User: Which surface of the target does this binder cover? The target is a regulatory protein from Actinomycetes, possibly a single domain of it, and the design is a 91-residue minibinder.

Target: MQLELKTEGVDFVVSRAPQPKNDNDGRQKADRETGELLHTTELVAMDDTGAEVIKVTTAGQPRVAKRQLVTVVKLVATPWNIDGRGGVAFRADAITAVPVTASPAATAGSARTGAGSGVAG

Starting design: NNYDTYIIEIEGREIPVPVRRNPRIKTSDDRIRYILNAGFRVAARELRRNYRPGDRVEVIFRIGPLRFYFSFTKAELVRFFVEDVAAAEAQ

Predicted complex (target, then binder):
């Protein structure tokens, strides 16, 4: 049974860059349908209630790096149980970096105000 | 107190899911599965009490920022996830 995750209102940040997803023999797994090599990316999901770390599998290698805010497309989870071991496999269609907001007025204003703090008050 | 409380929302009603902390669980994925299993048990109990077997209900289960959404019938849940949870607990 596959569970959909609602991602609206949730921030995702890369905590570990994409790594090859290997089987028990050390061979990189491939997507059954496309043949693309699978990668896992470790993300921290965050909102007002806290944070959770998840490892998300994609077909292909996302163009993302540690500490980047990302958008996760069609995030799903599949609970699994094999030989008494259980876990959850997270999968997404894509993980893409969120463009850095270029709003220099808001950020620069704060920085300039901080630069004046050298006055002995 | 050895419990954390998570929230499952069934057709808009929020229901607490108490989960006993288990220090033997080492990875995030194992912990999330363990918590999900507790939520599935609560959902199955709620479905038995308040819905007919063929009714399809929509559920949101929150584990912190993770918001699992699924739509299922009582039979689907009992067959796939509650039986799997019961087998794990018997070990």
């Amino acid at each position: 049974m596959q569970l959909e995750l609602k991602t609206e209102g949730v921030d995702f940040v890369v905590s570990r860059a994409p790594q090859p997803k290997n089987d028990n023999d050390g061979r990189q797994k491939a997507d059954r349908e496309t043949g693309e090599l699978l990668h896992t990316t470790e993300l921290v999901a965050m909102d007002d209630t806290g944070a959770e770390v998840i490892k998300v599998t994609t077909a292909g290698q996302p163009r993302v790096a540690k500490r980047q805010l990302v958008t996760v497309v069609k995030l799903v989870a599949t609970p699994w149980n094999i030989d008494g071991r259980g876990g959850v496999a997270f999968r997404a269609d894509a993980i893409t970096a969120v463009p850095v907001t270029a709003s220099p007025a808001a950020t620069a204003g704060s920085a300039r105000t901080g630069a004046g703090s050298g006055v002995a008050g | 107190n050895n419990y954390d409380t998570y929230i499952i929302e069934i057709e808009g009603r929020e229901i607490p899911v108490p989960v006993r902390r288990n220090p033997r669980i080492k990875t995030s994925d194992d912990r999330i599965r363990y918590i999900l299993n507790a939520g599935f048990r609560v959902a199955a109990r709620e479905l038995r009490r308040n819905y007919r077997p063929g009714d399809r209900v929509e559920v949101i289960f929150r584990i912190g920022p993770l918001r699992f959404y699924f739509s299922f019938t009582k039979a689907e849940l009992v067959r796939f996830f509650v039986e799997d949870v019961a087998a794990a607990e018997a070990q």

Advisor: It covers a surface made mostly of strands, with a hydrophobic patch formed by target Leu3, Leu5, Ile54, Pro79 and Phe90. The binder's fourth strand pairs with the backbone of target Glu4 and Lys6, and the preceding loop rests on the target hairpin from Ala45 to Glu52. Both binder helices add contacts. All structures and outcomes here come from computation, and none is an experimental measurement.

User: What does threonine in place of Pro65 do? This binder loop proline lies against the hairpin.

Advisor: Computed binding stays about level, so the starting design remains the baseline, the best so far against which each variant is compared. Threonine keeps most of the packing and hydrogen-bonds to the backbone of target Ala45 and Glu52, while binder Arg67 loses its salt bridge to target Asp47. A compact side chain seems to fit.

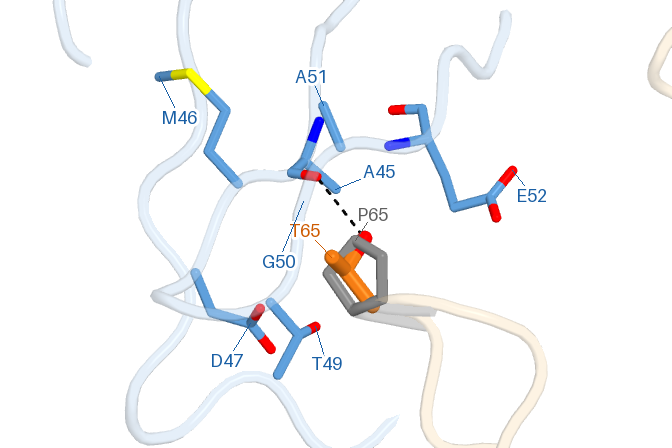
Threonine (orange) in place of binder Pro65 (gray), with target residues including Ala45, Asp47 and Glu52 in blue. Only one of the repeated predictions is pictured each time, with dashes for its possible hydrogen bonds; the description keeps to bonds found in a majority of the models.

User: And arginine in place of Pro65, with tryptophan in place of Tyr69? The tyrosine pairs with target Glu4 and leans on Lys6.

Advisor: The modelled interface deteriorates sharply. Trp69 keeps the strand pairing, and Arg65 bonds to target Asp47, Thr49 and Gly50, but no longer packs against Met46 or Glu52. Binder Leu66 also loses target Ile54. The long arginine may unseat the loop, though either mutation could be responsible.

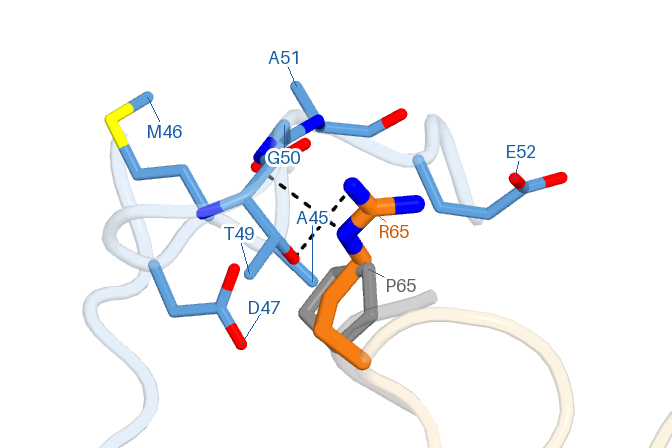
Arginine in place of Pro65, beside target Asp47, Thr49 and Gly50.

User: What about arginine in place of Leu36 and proline in place of Gly64? The leucine, in the first helix, touches target Leu3, and the loop glycine grazes target Asp47 and Thr49.

Advisor: This pair is expected to hurt badly. The binder cannot be placed reliably on the target, so there are no new contacts to interpret. A charge at the hydrophobic patch and a constrained loop backbone are both plausible causes.

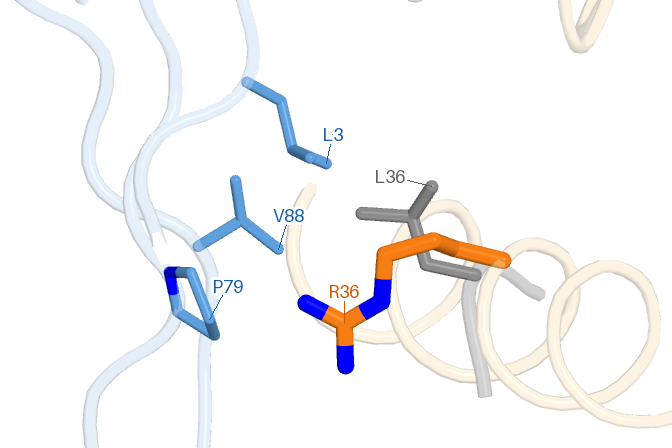
Arginine in place of Leu36, with target Leu3, Pro79 and Val88.

User: Binder Ser28, in the first helix, hydrogen-bonds to the backbone of target Val53. How does tyrosine in place of Ser28 fare?

Advisor: Computed binding hardly moves. The ring rests against target Val53, and binder Asp29 gains contacts with target Gly87 and Val88, which may offset the lost hydrogen bond.

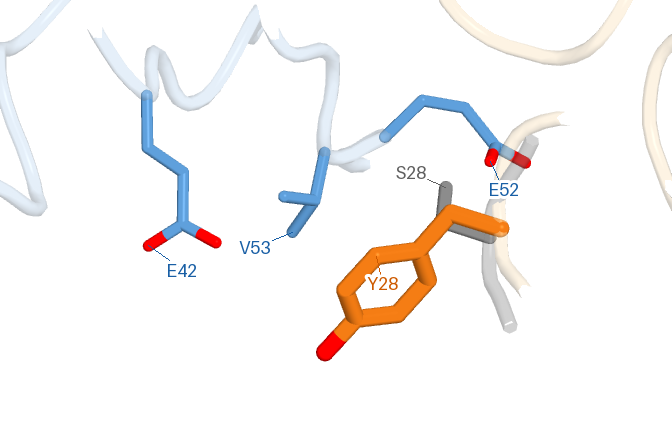
Tyrosine in place of Ser28, near target Glu42, Glu52 and Val53.

User: And tyrosine in place of Arg33? From the same helix, the arginine lies across target Pro79, Gly86, Gly87 and Val88 and bonds to the backbone of Trp80.

Advisor: The modelled interface is about as good as before. Tyrosine covers the same residues and hydrogen-bonds to target Asn81 instead, suggesting that coverage matters more here than positive charge.

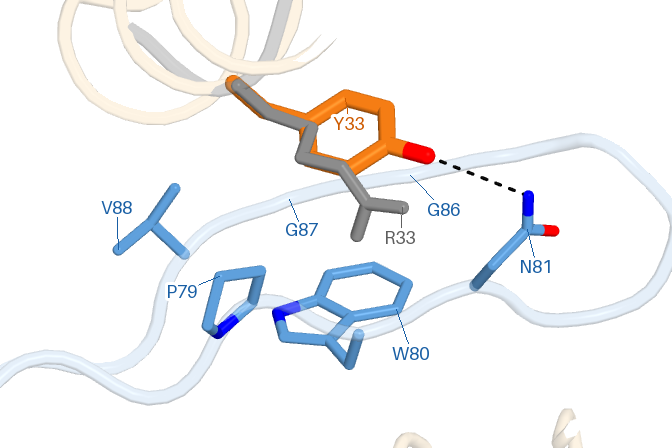
Tyrosine in place of Arg33, with target Pro79, Asn81 and Val88.

User: What happens with serine in place of Asp29 and alanine in place of Asp30? Both aspartates only brush the target, the first at Lys55, Gly87, Val88 and Phe90, the second at Gly86 and Gly87.

Advisor: The modelled interface improves, and this variant becomes the baseline. Ser29 hydrogen-bonds to the backbone of target Val88, binder Ile32 now packs against that valine, and Ala30 stays peripheral. Removing two carboxylates, which are costly to shield from water, may let the first helix settle, but neither mutation can be credited alone.

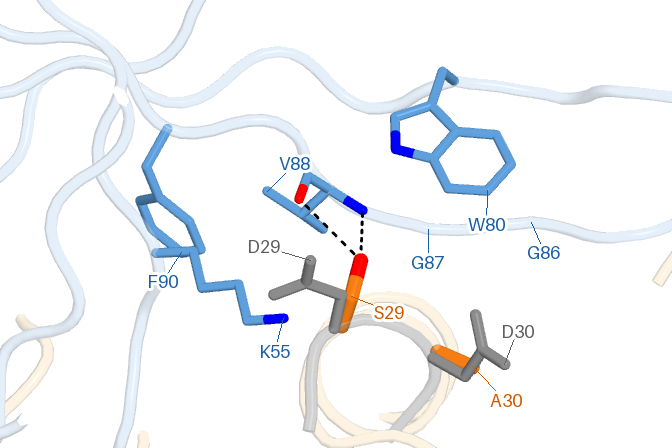
Serine in place of Asp29 and alanine in place of Asp30, near target Gly86, Gly87 and Val88.

User: On the fourth strand, binder Leu66 sits among target Leu5, Glu52 and Ile54. What does alanine in place of Leu66 do?

Advisor: Computed binding goes down steeply. Alanine holds no consistent contact with the target, and a new hydrogen bond from binder Ser28 to target Glu52 does not compensate. A methyl group is probably too short to fill this hydrophobic space.

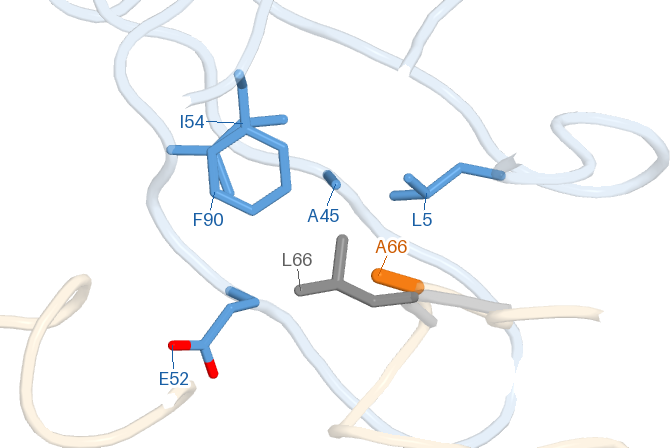
Alanine in place of Leu66, with target Leu5, Glu52 and Ile54.

User: Consider phenylalanine in place of Arg33, over the target's Pro79 patch, plus methionine in place of Phe70, which touches target Leu3.

Advisor: Together they are expected to make little difference. Phe33 covers target Pro79, Asn81, Gly86 and Gly87, and Met70 reaches target Met1 as well as Leu3. Each seems to supply packing comparable to what it replaces.

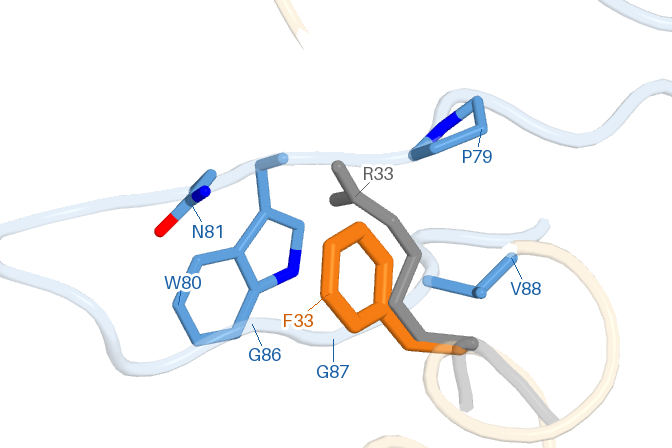
Phenylalanine in place of Arg33, near target Pro79, Asn81 and Gly87.

User: What about aspartate in place of Phe72? That fourth-strand ring rests on target Met1.

Advisor: Computed binding goes up, and the mutation joins the baseline. Asp72 has no lasting target contact. Binder Phe80 gains target Leu3 while binder Leu36 loses it, and contacts with target Trp80 and Ala77 also disappear. These shifts do not explain the gain.

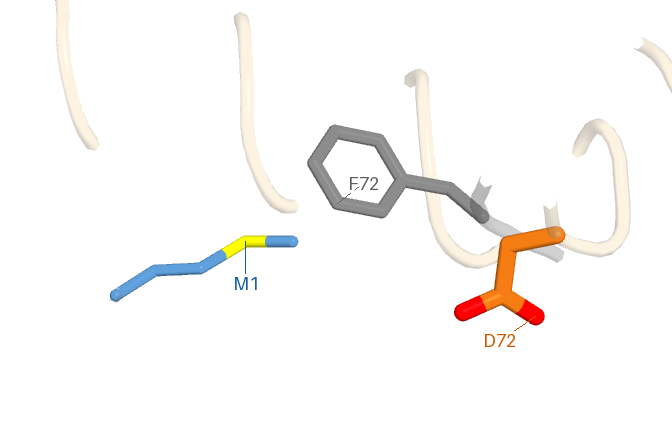
Aspartate in place of Phe72, with target Met1.

User: Binder Arg67 pairs with the backbone of target Lys6, bonds to that of Glu8, touches Val10 and forms a salt bridge with Asp47. How does isoleucine in place of Arg67 compare?

Advisor: The modelled interface holds roughly steady, and the baseline keeps arginine. Isoleucine retains the backbone pairing and packs against target Lys6, giving up the rest. The main chain may be what counts most here.

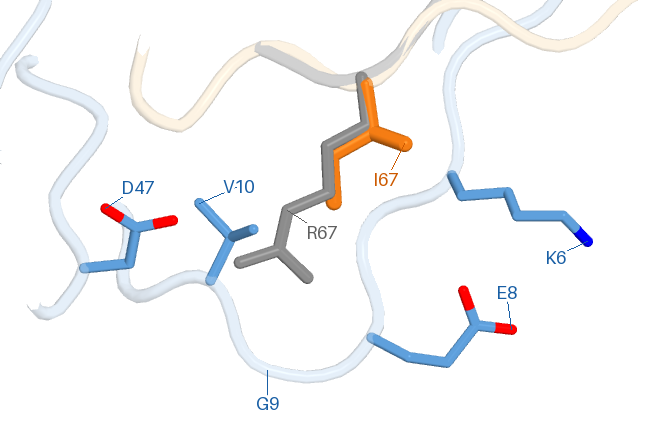
Isoleucine in place of Arg67, near target Lys6, Glu8, Val10 and Asp47.

User: And phenylalanine in place of Gln91? The binder's terminal glutamine touches target Asp83 and Gly84, bonding to the glycine's backbone.

Advisor: It is expected neither to help nor to hurt appreciably. The ring lies against target Asn81 and Gly84 without the hydrogen bond. A chain end meeting a loop may be too mobile to contribute much.

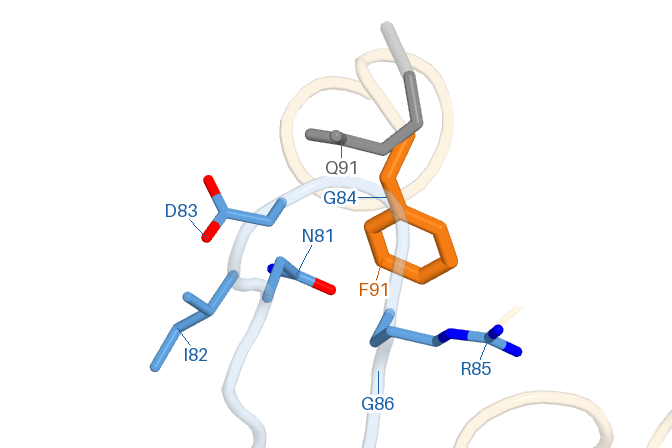
Phenylalanine in place of Gln91, beside target Asn81, Asp83 and Gly84.

User: What does alanine in place of Ser28 do, given the serine's hydrogen bond to target Val53?

Advisor: Computed binding is essentially unchanged. Alanine loses the bond and only skims the valine, so that bond appears dispensable.

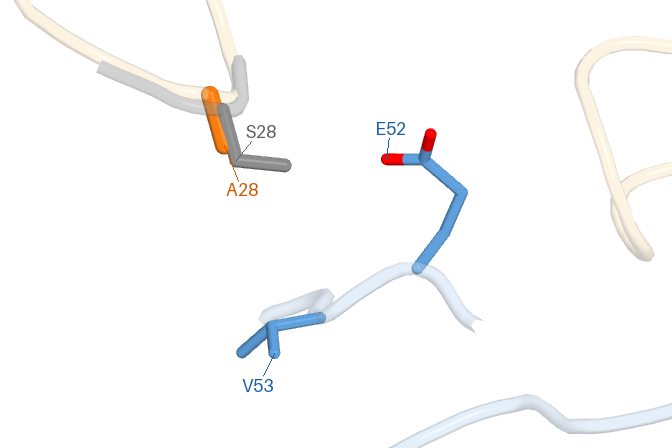
Alanine in place of Ser28, near target Glu52 and Val53.

User: How about lysine in place of Pro65, where the proline spans the target hairpin?

Advisor: The modelled interface deteriorates greatly. Lysine forms a salt bridge with target Asp47 but packs only there and against Met46, while binder Arg67 loses target Glu8, Val10 and Asp47. Since the isoleucine variant sheds those Arg67 contacts harmlessly, the likelier cause is losing a close fit against the hairpin.

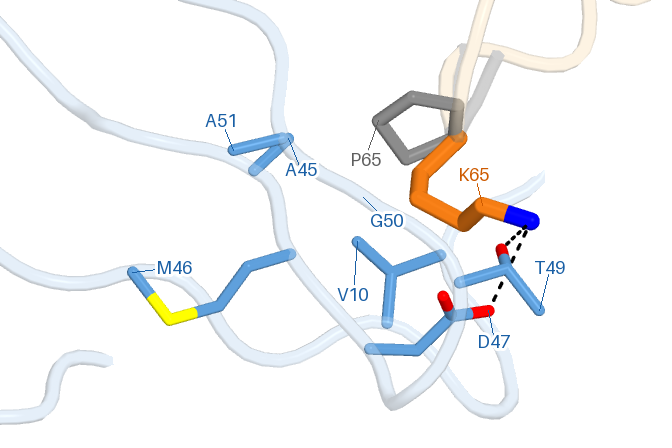
Lysine in place of Pro65, with target Ala45, Met46 and Asp47.

User: And isoleucine in place of Leu66, the residue lodged among target Leu5, Glu52 and Ile54?

Advisor: There is little change in computed binding. Isoleucine loses target Leu5 but keeps Glu52 and Ile54, apparently providing the bulk that alanine lacks.

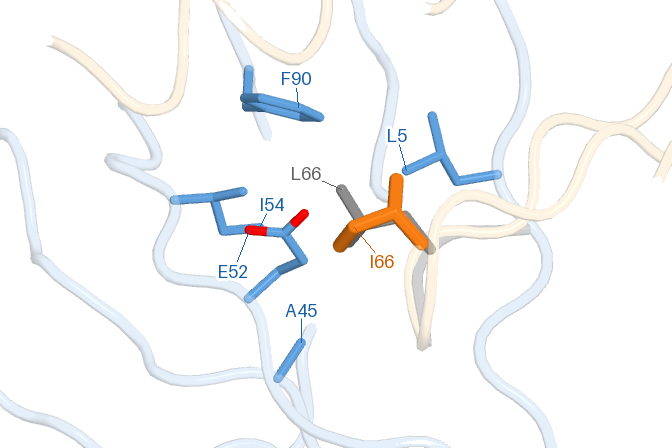
Isoleucine in place of Leu66, with target Leu5, Glu52 and Ile54.

User: At that same site, what about valine in place of Leu66, along with serine in place of Tyr69, the partner of target Glu4 and Lys6?

Advisor: This variant is expected to hurt. Valine touches target Glu52 and Phe90 but misses Leu5 and Ile54. Ser69 keeps both partners, and binder Glu58 and Ile60 gain contacts with target Lys6. An underfilled space at position 66 would fit the alanine and isoleucine results, although losing the tyrosine ring may also contribute.

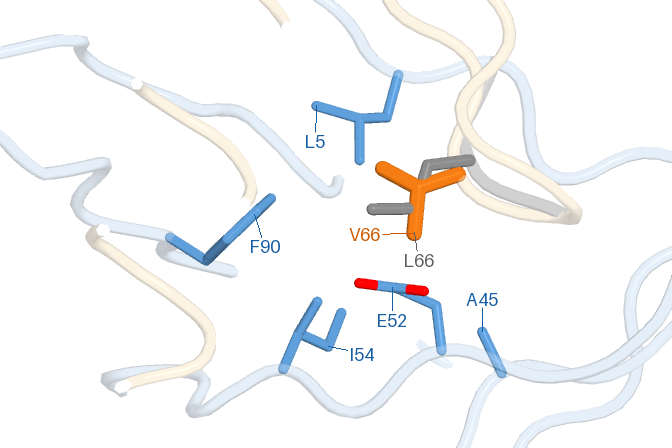
Valine in place of Leu66, with target Leu5, Glu52, Ile54 and Phe90.

User: Take alanine in place of Ser28 with tyrosine in place of Phe68. The serine bonds to target Val53, and the phenylalanine sits on target Leu3, Leu5 and Phe90.

Advisor: Computed binding goes down. Ala28 again skims the valine, while Tyr68 keeps the ring's contacts and adds target Ala77. Because the alanine alone is neutral, the tyrosine is the probable cause, perhaps because it buries a hydroxyl in nonpolar surroundings.

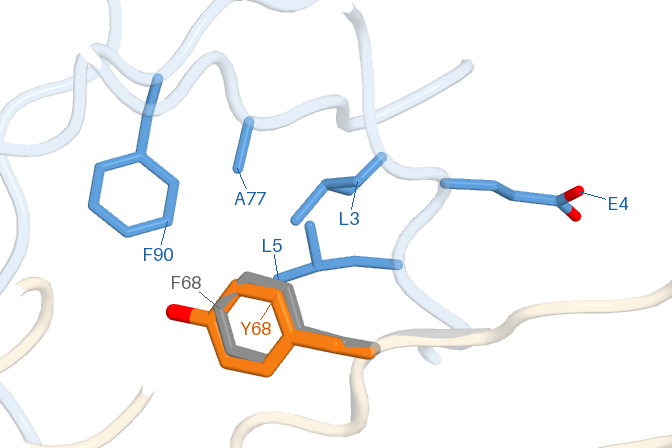
Tyrosine in place of Phe68, among target Leu3, Leu5, Ala77 and Phe90.

User: What follows from leucine in place of Ala30 and leucine in place of Arg67? The alanine grazes target Gly86 and Gly87, and the arginine engages target Lys6, Glu8, Val10 and Asp47.

Advisor: The modelled interface deteriorates. Leu30 hardly reaches target Gly86, Leu67 keeps only target Lys6, and binder Arg62 takes over the salt bridge to target Asp47. The neutral Ile67 has the same contacts as Leu67, so these leave the decline unexplained, and either leucine could be behind it.

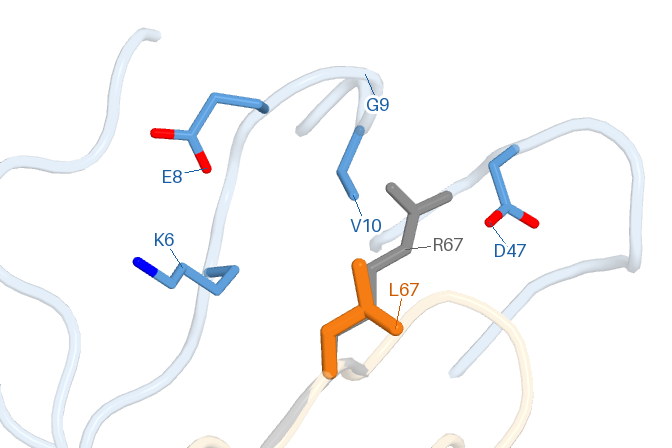
Leucine in place of Arg67, near target Lys6, Glu8 and Asp47.

User: In the second helix, what about glutamine in place of Asp84 and glutamate in place of Ala88? In the baseline, the old residues just brush target Pro79 and Asn81, respectively.

Advisor: Computed binding stays much the same. Gln84 rests on target Pro79, and Glu88 remains at the fringe of target Asn81. Both may be too peripheral to matter much in this combination.

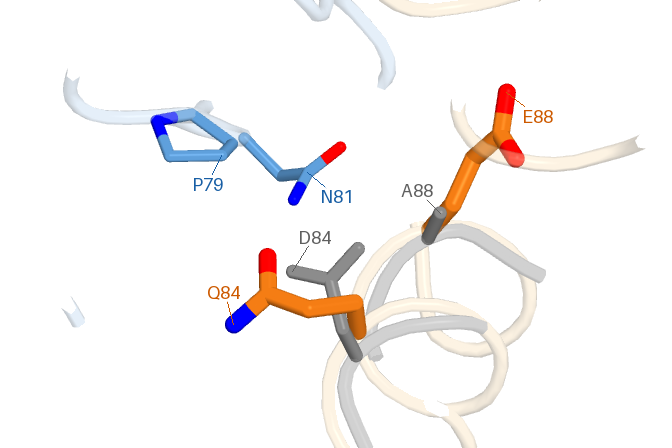
Glutamine in place of Asp84 and glutamate in place of Ala88, with target Pro79 and Asn81.

User: And isoleucine in place of Phe70, together with glutamine in place of Asp84? The phenylalanine touches target Leu3, and the aspartate lies at the edge of target Pro79.

Advisor: The pair is expected to help, and both enter the baseline. Ile70 contacts target Met1 and Leu3, Gln84 only grazes target Pro79 and Asn81, and binder Phe40 gains packing against that proline. Binder Arg67 loses its salt bridge. Methionine at position 70 reaches the same residues in a neutral variant, so isoleucine's preference for strands may matter, but neither mutation is tested alone.

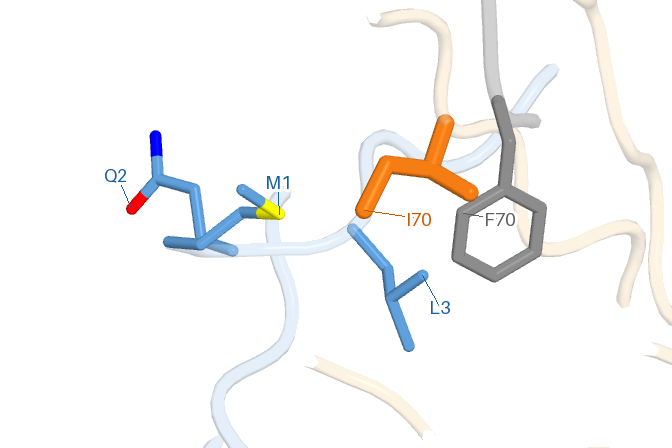
Isoleucine in place of Phe70, beside target Met1, Gln2 and Leu3.

User: Which design comes out best overall?

Advisor: It is the one carrying Ser29, Ala30, Ile70, Asp72 and Gln84. Its computed binding is far above that of the starting design, and its interface is predicted with confidence.

Best design: NNYDTYIIEIEGREIPVPVRRNPRIKTSSARIRYILNAGFRVAARELRRNYRPGDRVEVIFRIGPLRFYISDTKAELVRFFVEQVAAAEAQ

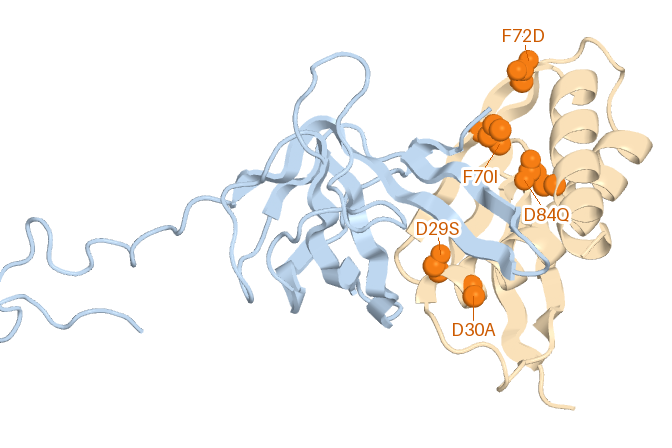
The whole final complex, with the target pale blue, the binder pale orange and side chains that differ from the start as orange spheres.

User: So what does this target want from a binder?

Advisor: The predictions favor a strand whose positions 67 and 69 pair with the backbone of target Lys6 and Glu4, and whose nonpolar side chains cover the adjacent patch. That means leucine or isoleucine at 66 against target Ile54, phenylalanine at 68 over target Leu3, Leu5 and Phe90, and isoleucine at 70, favored in combination with Gln84. Binder position 65 needs something compact against the hairpin, such as proline or threonine.

In the first helix, they favor serine and alanine over the aspartate pair at 29 and 30, with Ile32 and Phe40 supplying hydrophobic packing. Position 33 accepts arginine or an aromatic ring over target Pro79, and binder positions 28 and 91 are tolerant. Aspartate is preferred to phenylalanine at 72, for reasons that remain unclear.

They argue against a long, positively charged side chain at 65, a small one at 66 and probably a hydroxyl on the ring at 68. The binder combinations of Arg36 with Pro64 and Leu30 with Leu67 are also disfavored. On this surface, close packing appears to do more for predicted binding than a salt bridge to target Asp47.